Designing a minibinder against a Deinococcus CPCC protein

The target is a cysteine-rich CPCC domain-containing protein from Deinococcus.

Target sequence: MTEEEKRACRVCGLLDPPPYFPYGEDGFSWDFDICDCCGVMHGYEDITVEGARAYRQQWLAAGGVWQHPSSQPPPEQWDLQQQLSHIPTPFK

Starting binder: SERMAAFKAKLEEFRDEMKAILRENGAMDIENEDAEVQRVKEEVQAKVKVFVEENYDDLMELRLLRRKARQ

All structures and binding effects here are computed, not measured.

1. The starting binder is the first baseline. Its Leu11 touches target Phe32, Asp29 grazes target Phe28, and Lys19 salt-bridges target Asp26, hydrogen-bonds to Ser29 and meets Phe28. What verdict would you give L11Y, K19M and D29N together? Result: Unfavourable; predicted binding falls sharply. The mutant cannot be placed reliably on the target. Losing the lysine's charge may contribute, but no mutation is isolated.

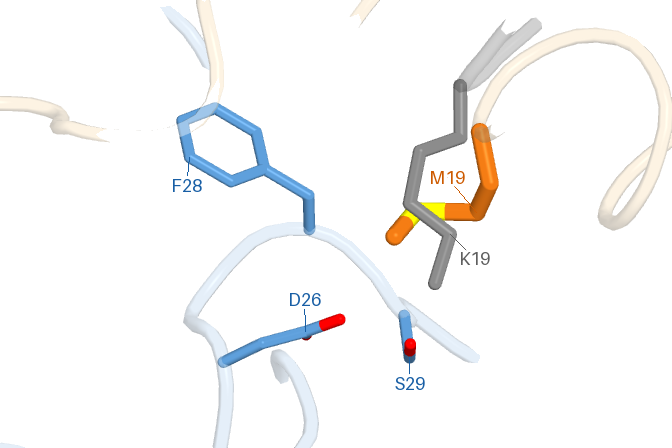
K19M near target Asp26, Phe28 and Ser29, with the old side chain gray, the new one orange and target residues blue. Each close-up shows one of several predicted models, with close polar atoms joined by dashes; only those that persist from model to model count as bonds in the text.

2. Leu22, in the binder's first helix, rests against target Phe28 and Trp30. What does L22M do to binding? Result: Predicted binding is essentially unchanged, and the baseline stays. Methionine reaches both rings, probably because it is similarly sized and nonpolar.

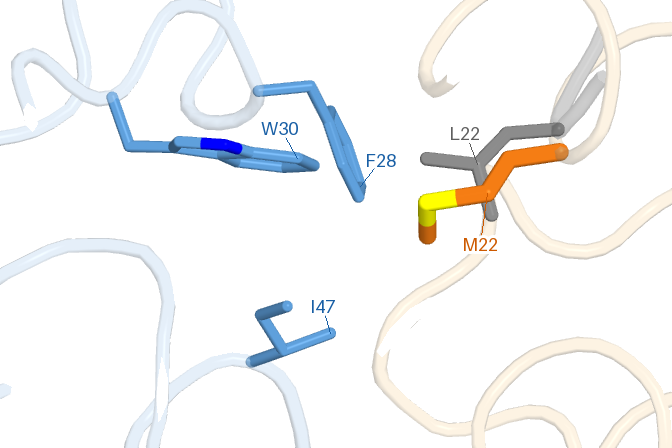
L22M near target Phe28, Trp30 and Ile47.

3. Besides Leu22, binder Met28 touches target Phe28, while Arg67 salt-bridges target Asp33 and Asp36 and hydrogen-bonds to Ser71 and the Ile34 backbone. With L22M, M28Y and R67N, does the binder become less sticky? Result: Yes, it is predicted to. Met22 and Tyr28 preserve their contacts, but Asn67 retains only target Ser71. Since L22M alone is neutral, the lost salt bridges are a plausible cause, though M28Y may contribute.

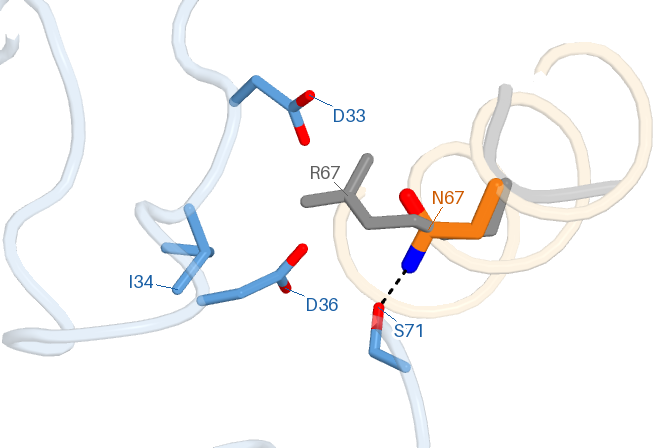
R67N near target Asp33, Ile34, Asp36 and Ser71.

4. Arg63, in the binder's second helix, salt-bridges target Asp33 and Asp36 and touches Ile34. Does R63K leave the target bound more firmly? Result: Yes, much more firmly in the prediction, and this becomes the baseline. Lysine gives up target Asp33, keeps Ile34 and Asp36, and hydrogen-bonds to Ser71. Its smaller charged tip may fit this acidic patch better.

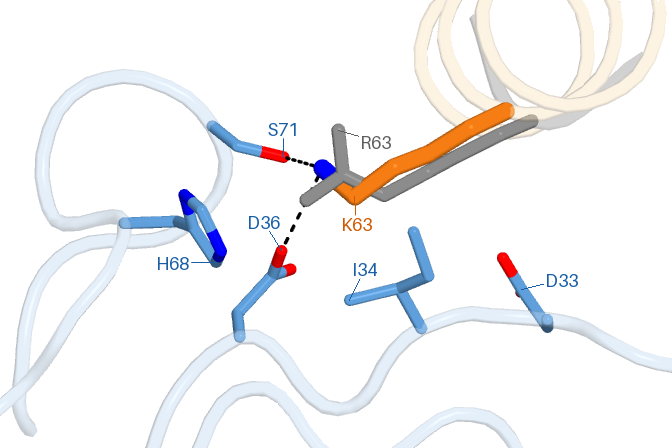
R63K near target Asp33, Ile34, Asp36, His68 and Ser71.

5. Binder Val48, midway along the second helix, lies against target Phe32 and Tyr44. What is your verdict on V48T? Result: Favourable; predicted binding rises, and the mutation joins the baseline. Threonine swaps a methyl for a hydroxyl and touches the same rings, so the contacts do not explain the gain.

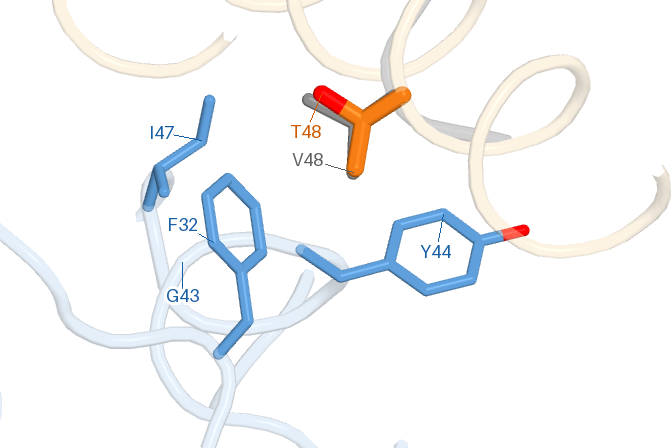
V48T near target Phe32, Gly43, Tyr44 and Ile47.

6. Binder Ile30, in the loop, touches target Phe28 and Phe91, and Lys41 meets target Thr48. Binder Gln45 touches target Ile47 and hydrogen-bonds to the backbone of Tyr44 and Glu45. What do I30P, K41Y and Q45R do to binding? Result: They enhance predicted binding, and all are carried forward. The earlier contacts remain, Pro30 adds a backbone hydrogen bond to target Val49, and Tyr41 reaches target Ile47. Arg45 now leans on target Tyr44 and hydrogen-bonds to Thr48. The broader interface probably helps, but the credit cannot be divided.

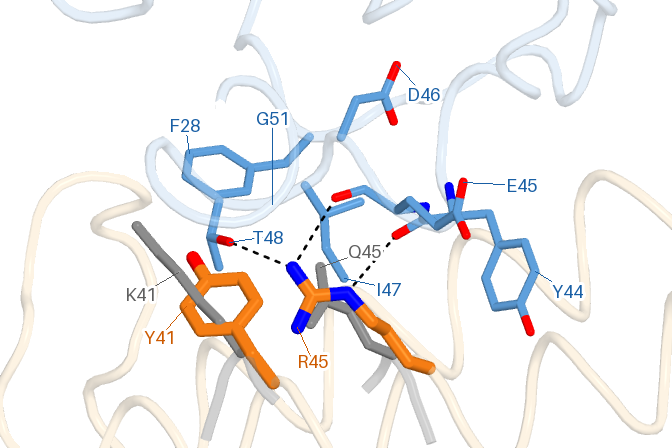
Q45R and K41Y near target Phe28, Tyr44, Glu45, Asp46, Ile47, Thr48 and Gly51.

7. Binder Arg66 touches target Asp31 and Asp33, hydrogen-bonding to the Asp31 backbone. Does R66K make the binder less sticky? Result: No, it is predicted to be about equally sticky, so the baseline stays. Lysine salt-bridges target Asp16, Asp31 and Asp33 and touches Tyr20. Losing the backbone bond, along with binder Arg70's bridge to Asp33, may offset those gains.

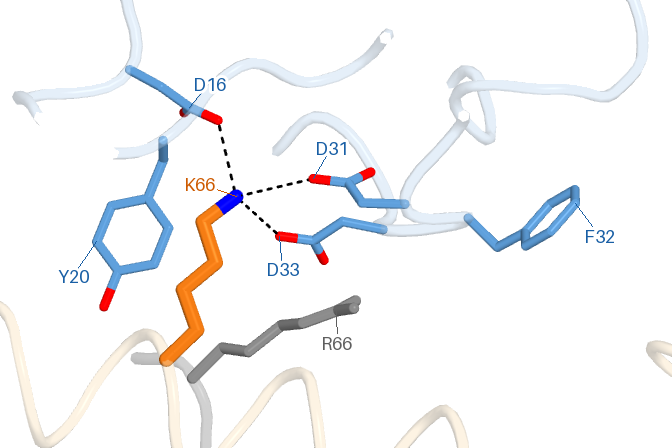
R66K near target Asp16, Tyr20, Asp31, Phe32 and Asp33.

8. Binder Leu22 and Thr48 sit against the target's aromatic rings, and Val52 touches target Met41. Do L22W, T48V and V52T give a firmer hold? Result: No, the modelled hold is far weaker. Val48 and Thr52 keep their partners, but Trp22 loses target Trp30. Tryptophan may be too bulky, although T48V also undoes an earlier gain.

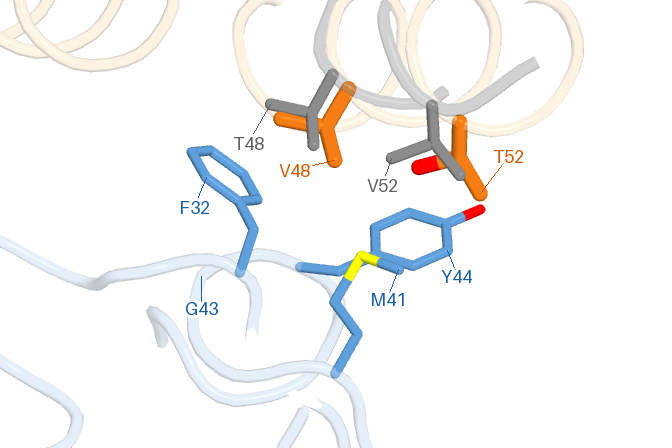
T48V and V52T near target Phe32, Met41, Gly43 and Tyr44.

9. Glu31, in the binder's loop, touches target Val49 and Pro90. How would you judge E31G? Result: Neutral; predicted binding is flat, and the baseline stands. Glycine only brushes target Val49, suggesting that the glutamate side chain contributes little.

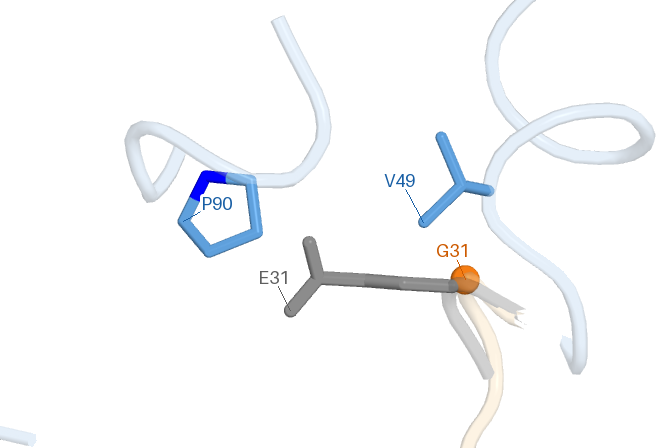
E31G near target Val49 and Pro90.

10. Binder Arg15 lies along target Ser29, Trp30 and Phe32, and Asp29 skims target Phe28. Binder Arg70 salt-bridges target Asp16 and Asp33 and touches Pro17 and Tyr20. What do R15I, D29S and R70I do to binding? Result: They impair predicted binding. Ile15 and Ser29 keep the same neighbours, while Ile70 retains only target Pro17. Removing positive charge beside aspartates is a likely, though unisolated, cause.

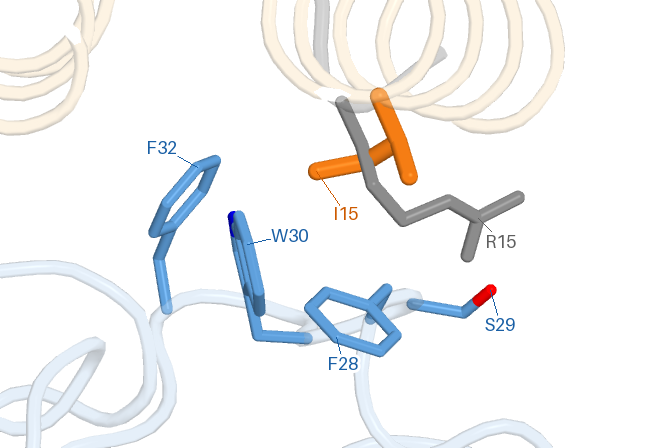
R15I near target Phe28, Ser29, Trp30 and Phe32.

11. Binder Tyr41 covers target Ile47 and Thr48. With Y41L, does the binder become less sticky? Result: Yes, far less by prediction. Leucine hardly reaches either residue, and binder Pro30 loses its backbone bond to target Val49. The ring's reach and breadth appear to matter.

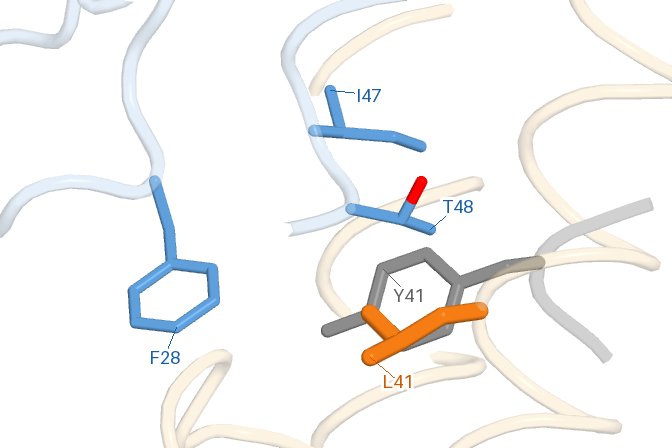
Y41L near target Phe28, Ile47 and Thr48.

12. Binder Thr48 nestles against target Phe32 and Tyr44. Does T48L hold the target more firmly? Result: No, much less firmly in the model. Leucine meets both rings, but binder Val44 loses target Trp30 and Ile47. The longer side chain may wedge the surfaces apart where valine and threonine fit.

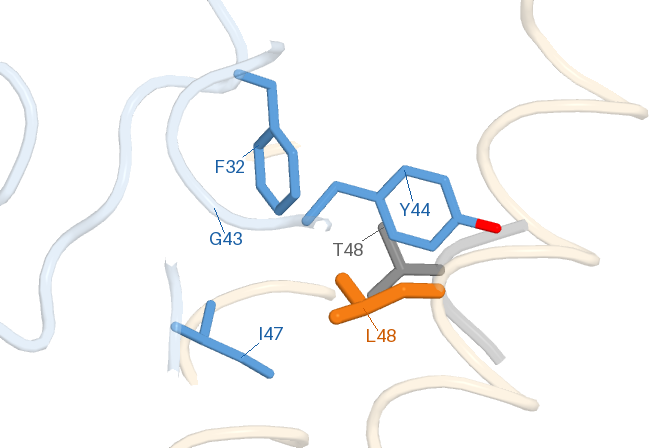
T48L near target Phe32, Gly43, Tyr44 and Ile47.

13. Binder Arg66 lies over target Asp31 and Asp33. What verdict would you give R66N? Result: Unfavourable; predicted binding drops. Asparagine hydrogen-bonds to target Asp33 but loses Asp31. Since lysine is tolerated, length and positive charge probably count here.

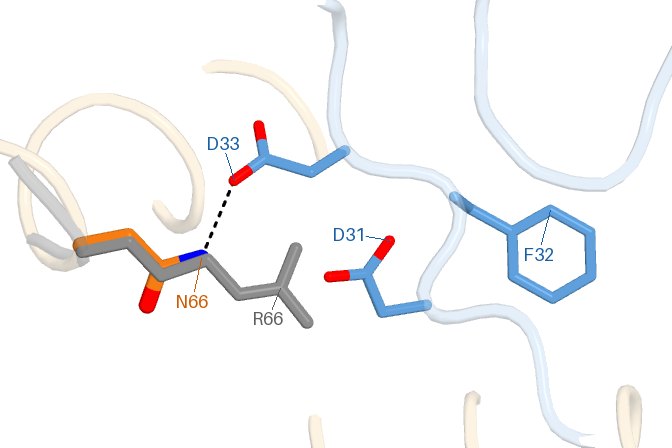
R66N near target Asp31, Phe32 and Asp33.

14. Binder Leu22 spans target Phe28 and Trp30. What does L22A do to binding? Result: It greatly impairs predicted binding. Alanine makes no lasting contact, and the binder's loop loses target Val49. A methyl group is probably too small to fill this nonpolar site.

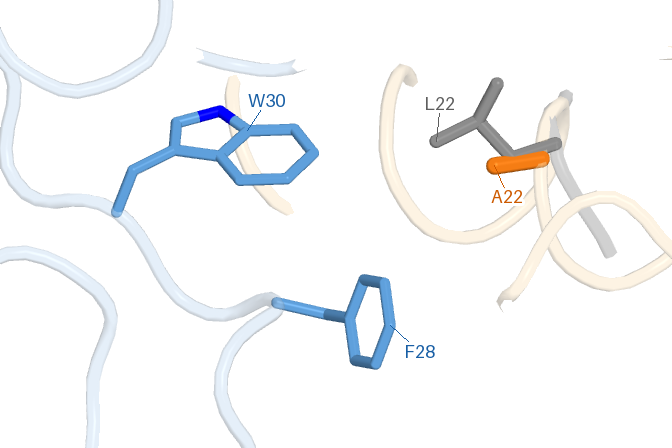
L22A near target Phe28 and Trp30.

15. Binder Phe14, Met28 and Val52 touch target Phe32, Phe28 and Met41, respectively. Do F14Y, M28F and V52F make the binder less sticky? Result: Yes, the predicted loss is large. Each keeps its partner, but binder Met18 and Val44 lose target Trp30, and Leu22 loses target Phe28. Added bulk may disturb the fit, though no mutation can be singled out.

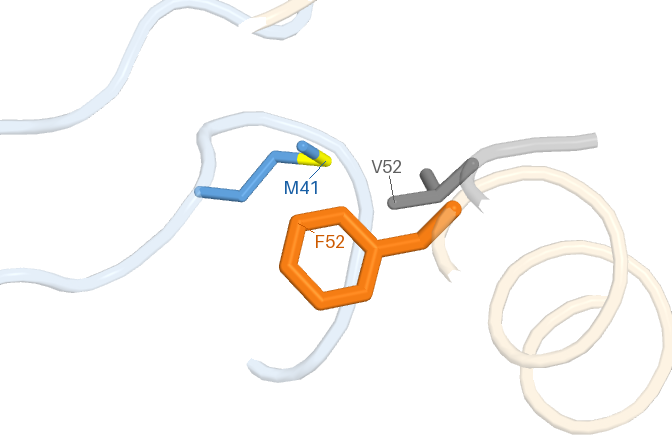
V52F near target Met41.

16. Binder Leu22 offers an aliphatic surface to target Phe28 and Trp30. Does L22F give a firmer hold? Result: No, the computed hold is far weaker. Phenylalanine touches both rings, yet binder Met18 loses target Trp30 and the loop loses target Val49. A rigid ring may displace neighbours that leucine and methionine accommodate.

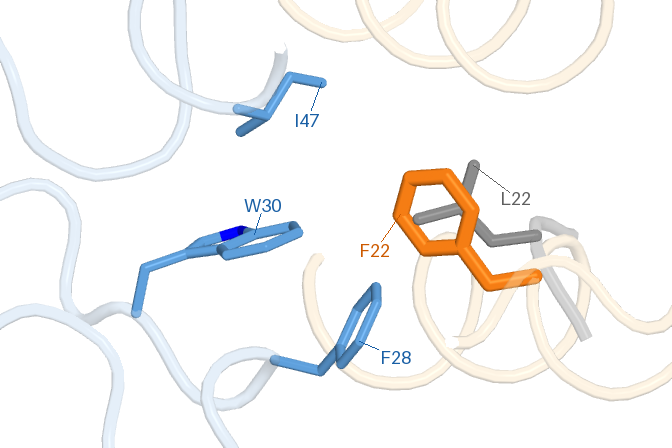
L22F near target Phe28, Trp30 and Ile47.

17. Binder Leu11 touches target Phe32, Glu31 meets target Val49 and Pro90, and Arg66 engages target Asp31 and Asp33. What is your verdict on L11F, E31H and R66F? Result: Unfavourable; predicted binding falls steeply. Phe11 adds target Asp31, His31 keeps only target Pro90, and Phe66 has no stable contact. Binder Arg15 also loses target Trp30 and Phe32. Crowding at position 11 and lost charge at 66 could both contribute.

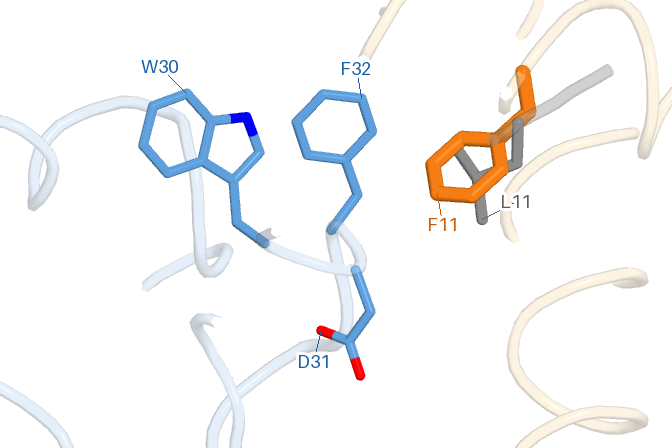
L11F near target Trp30, Asp31 and Phe32.

The best design is mutant 6, which carries I30P, K41Y, Q45R, V48T and R63K. It is predicted to bind far better than the starting binder, with a confidently modelled interface.

Final binder: SERMAAFKAKLEEFRDEMKAILRENGAMDPENEDAEVQRVYEEVRAKTKVFVEENYDDLMELKLLRRKARQ

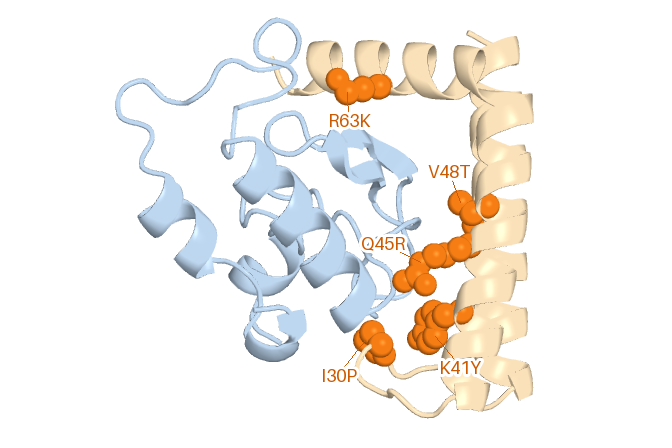
The final complex, with the target pale blue, the binder pale orange and side chains that differ from the start as orange spheres.

Against the target's aromatic Phe28, Trp30, Phe32 and Tyr44, the predictions favour a close fit: leucine or methionine at binder position 22 and compact threonine at 48. Beside target Ile47 and Thr48, they favour tyrosine over leucine at 41, in a design that also has Pro30 and Arg45.

Facing target Asp16, Asp31, Asp33 and Asp36, they favour positive side chains: lysine at binder position 63 and arginine or lysine at 66. Keeping binder Arg67 and Arg70, and Lys19 opposite target Asp26, looks prudent, though that evidence comes only from combined mutations. Binder position 31 tolerates glycine. The changes to avoid are alanine or an aromatic ring at 22, leucine at 41 or 48, and loss of positive charge along the acidic patch.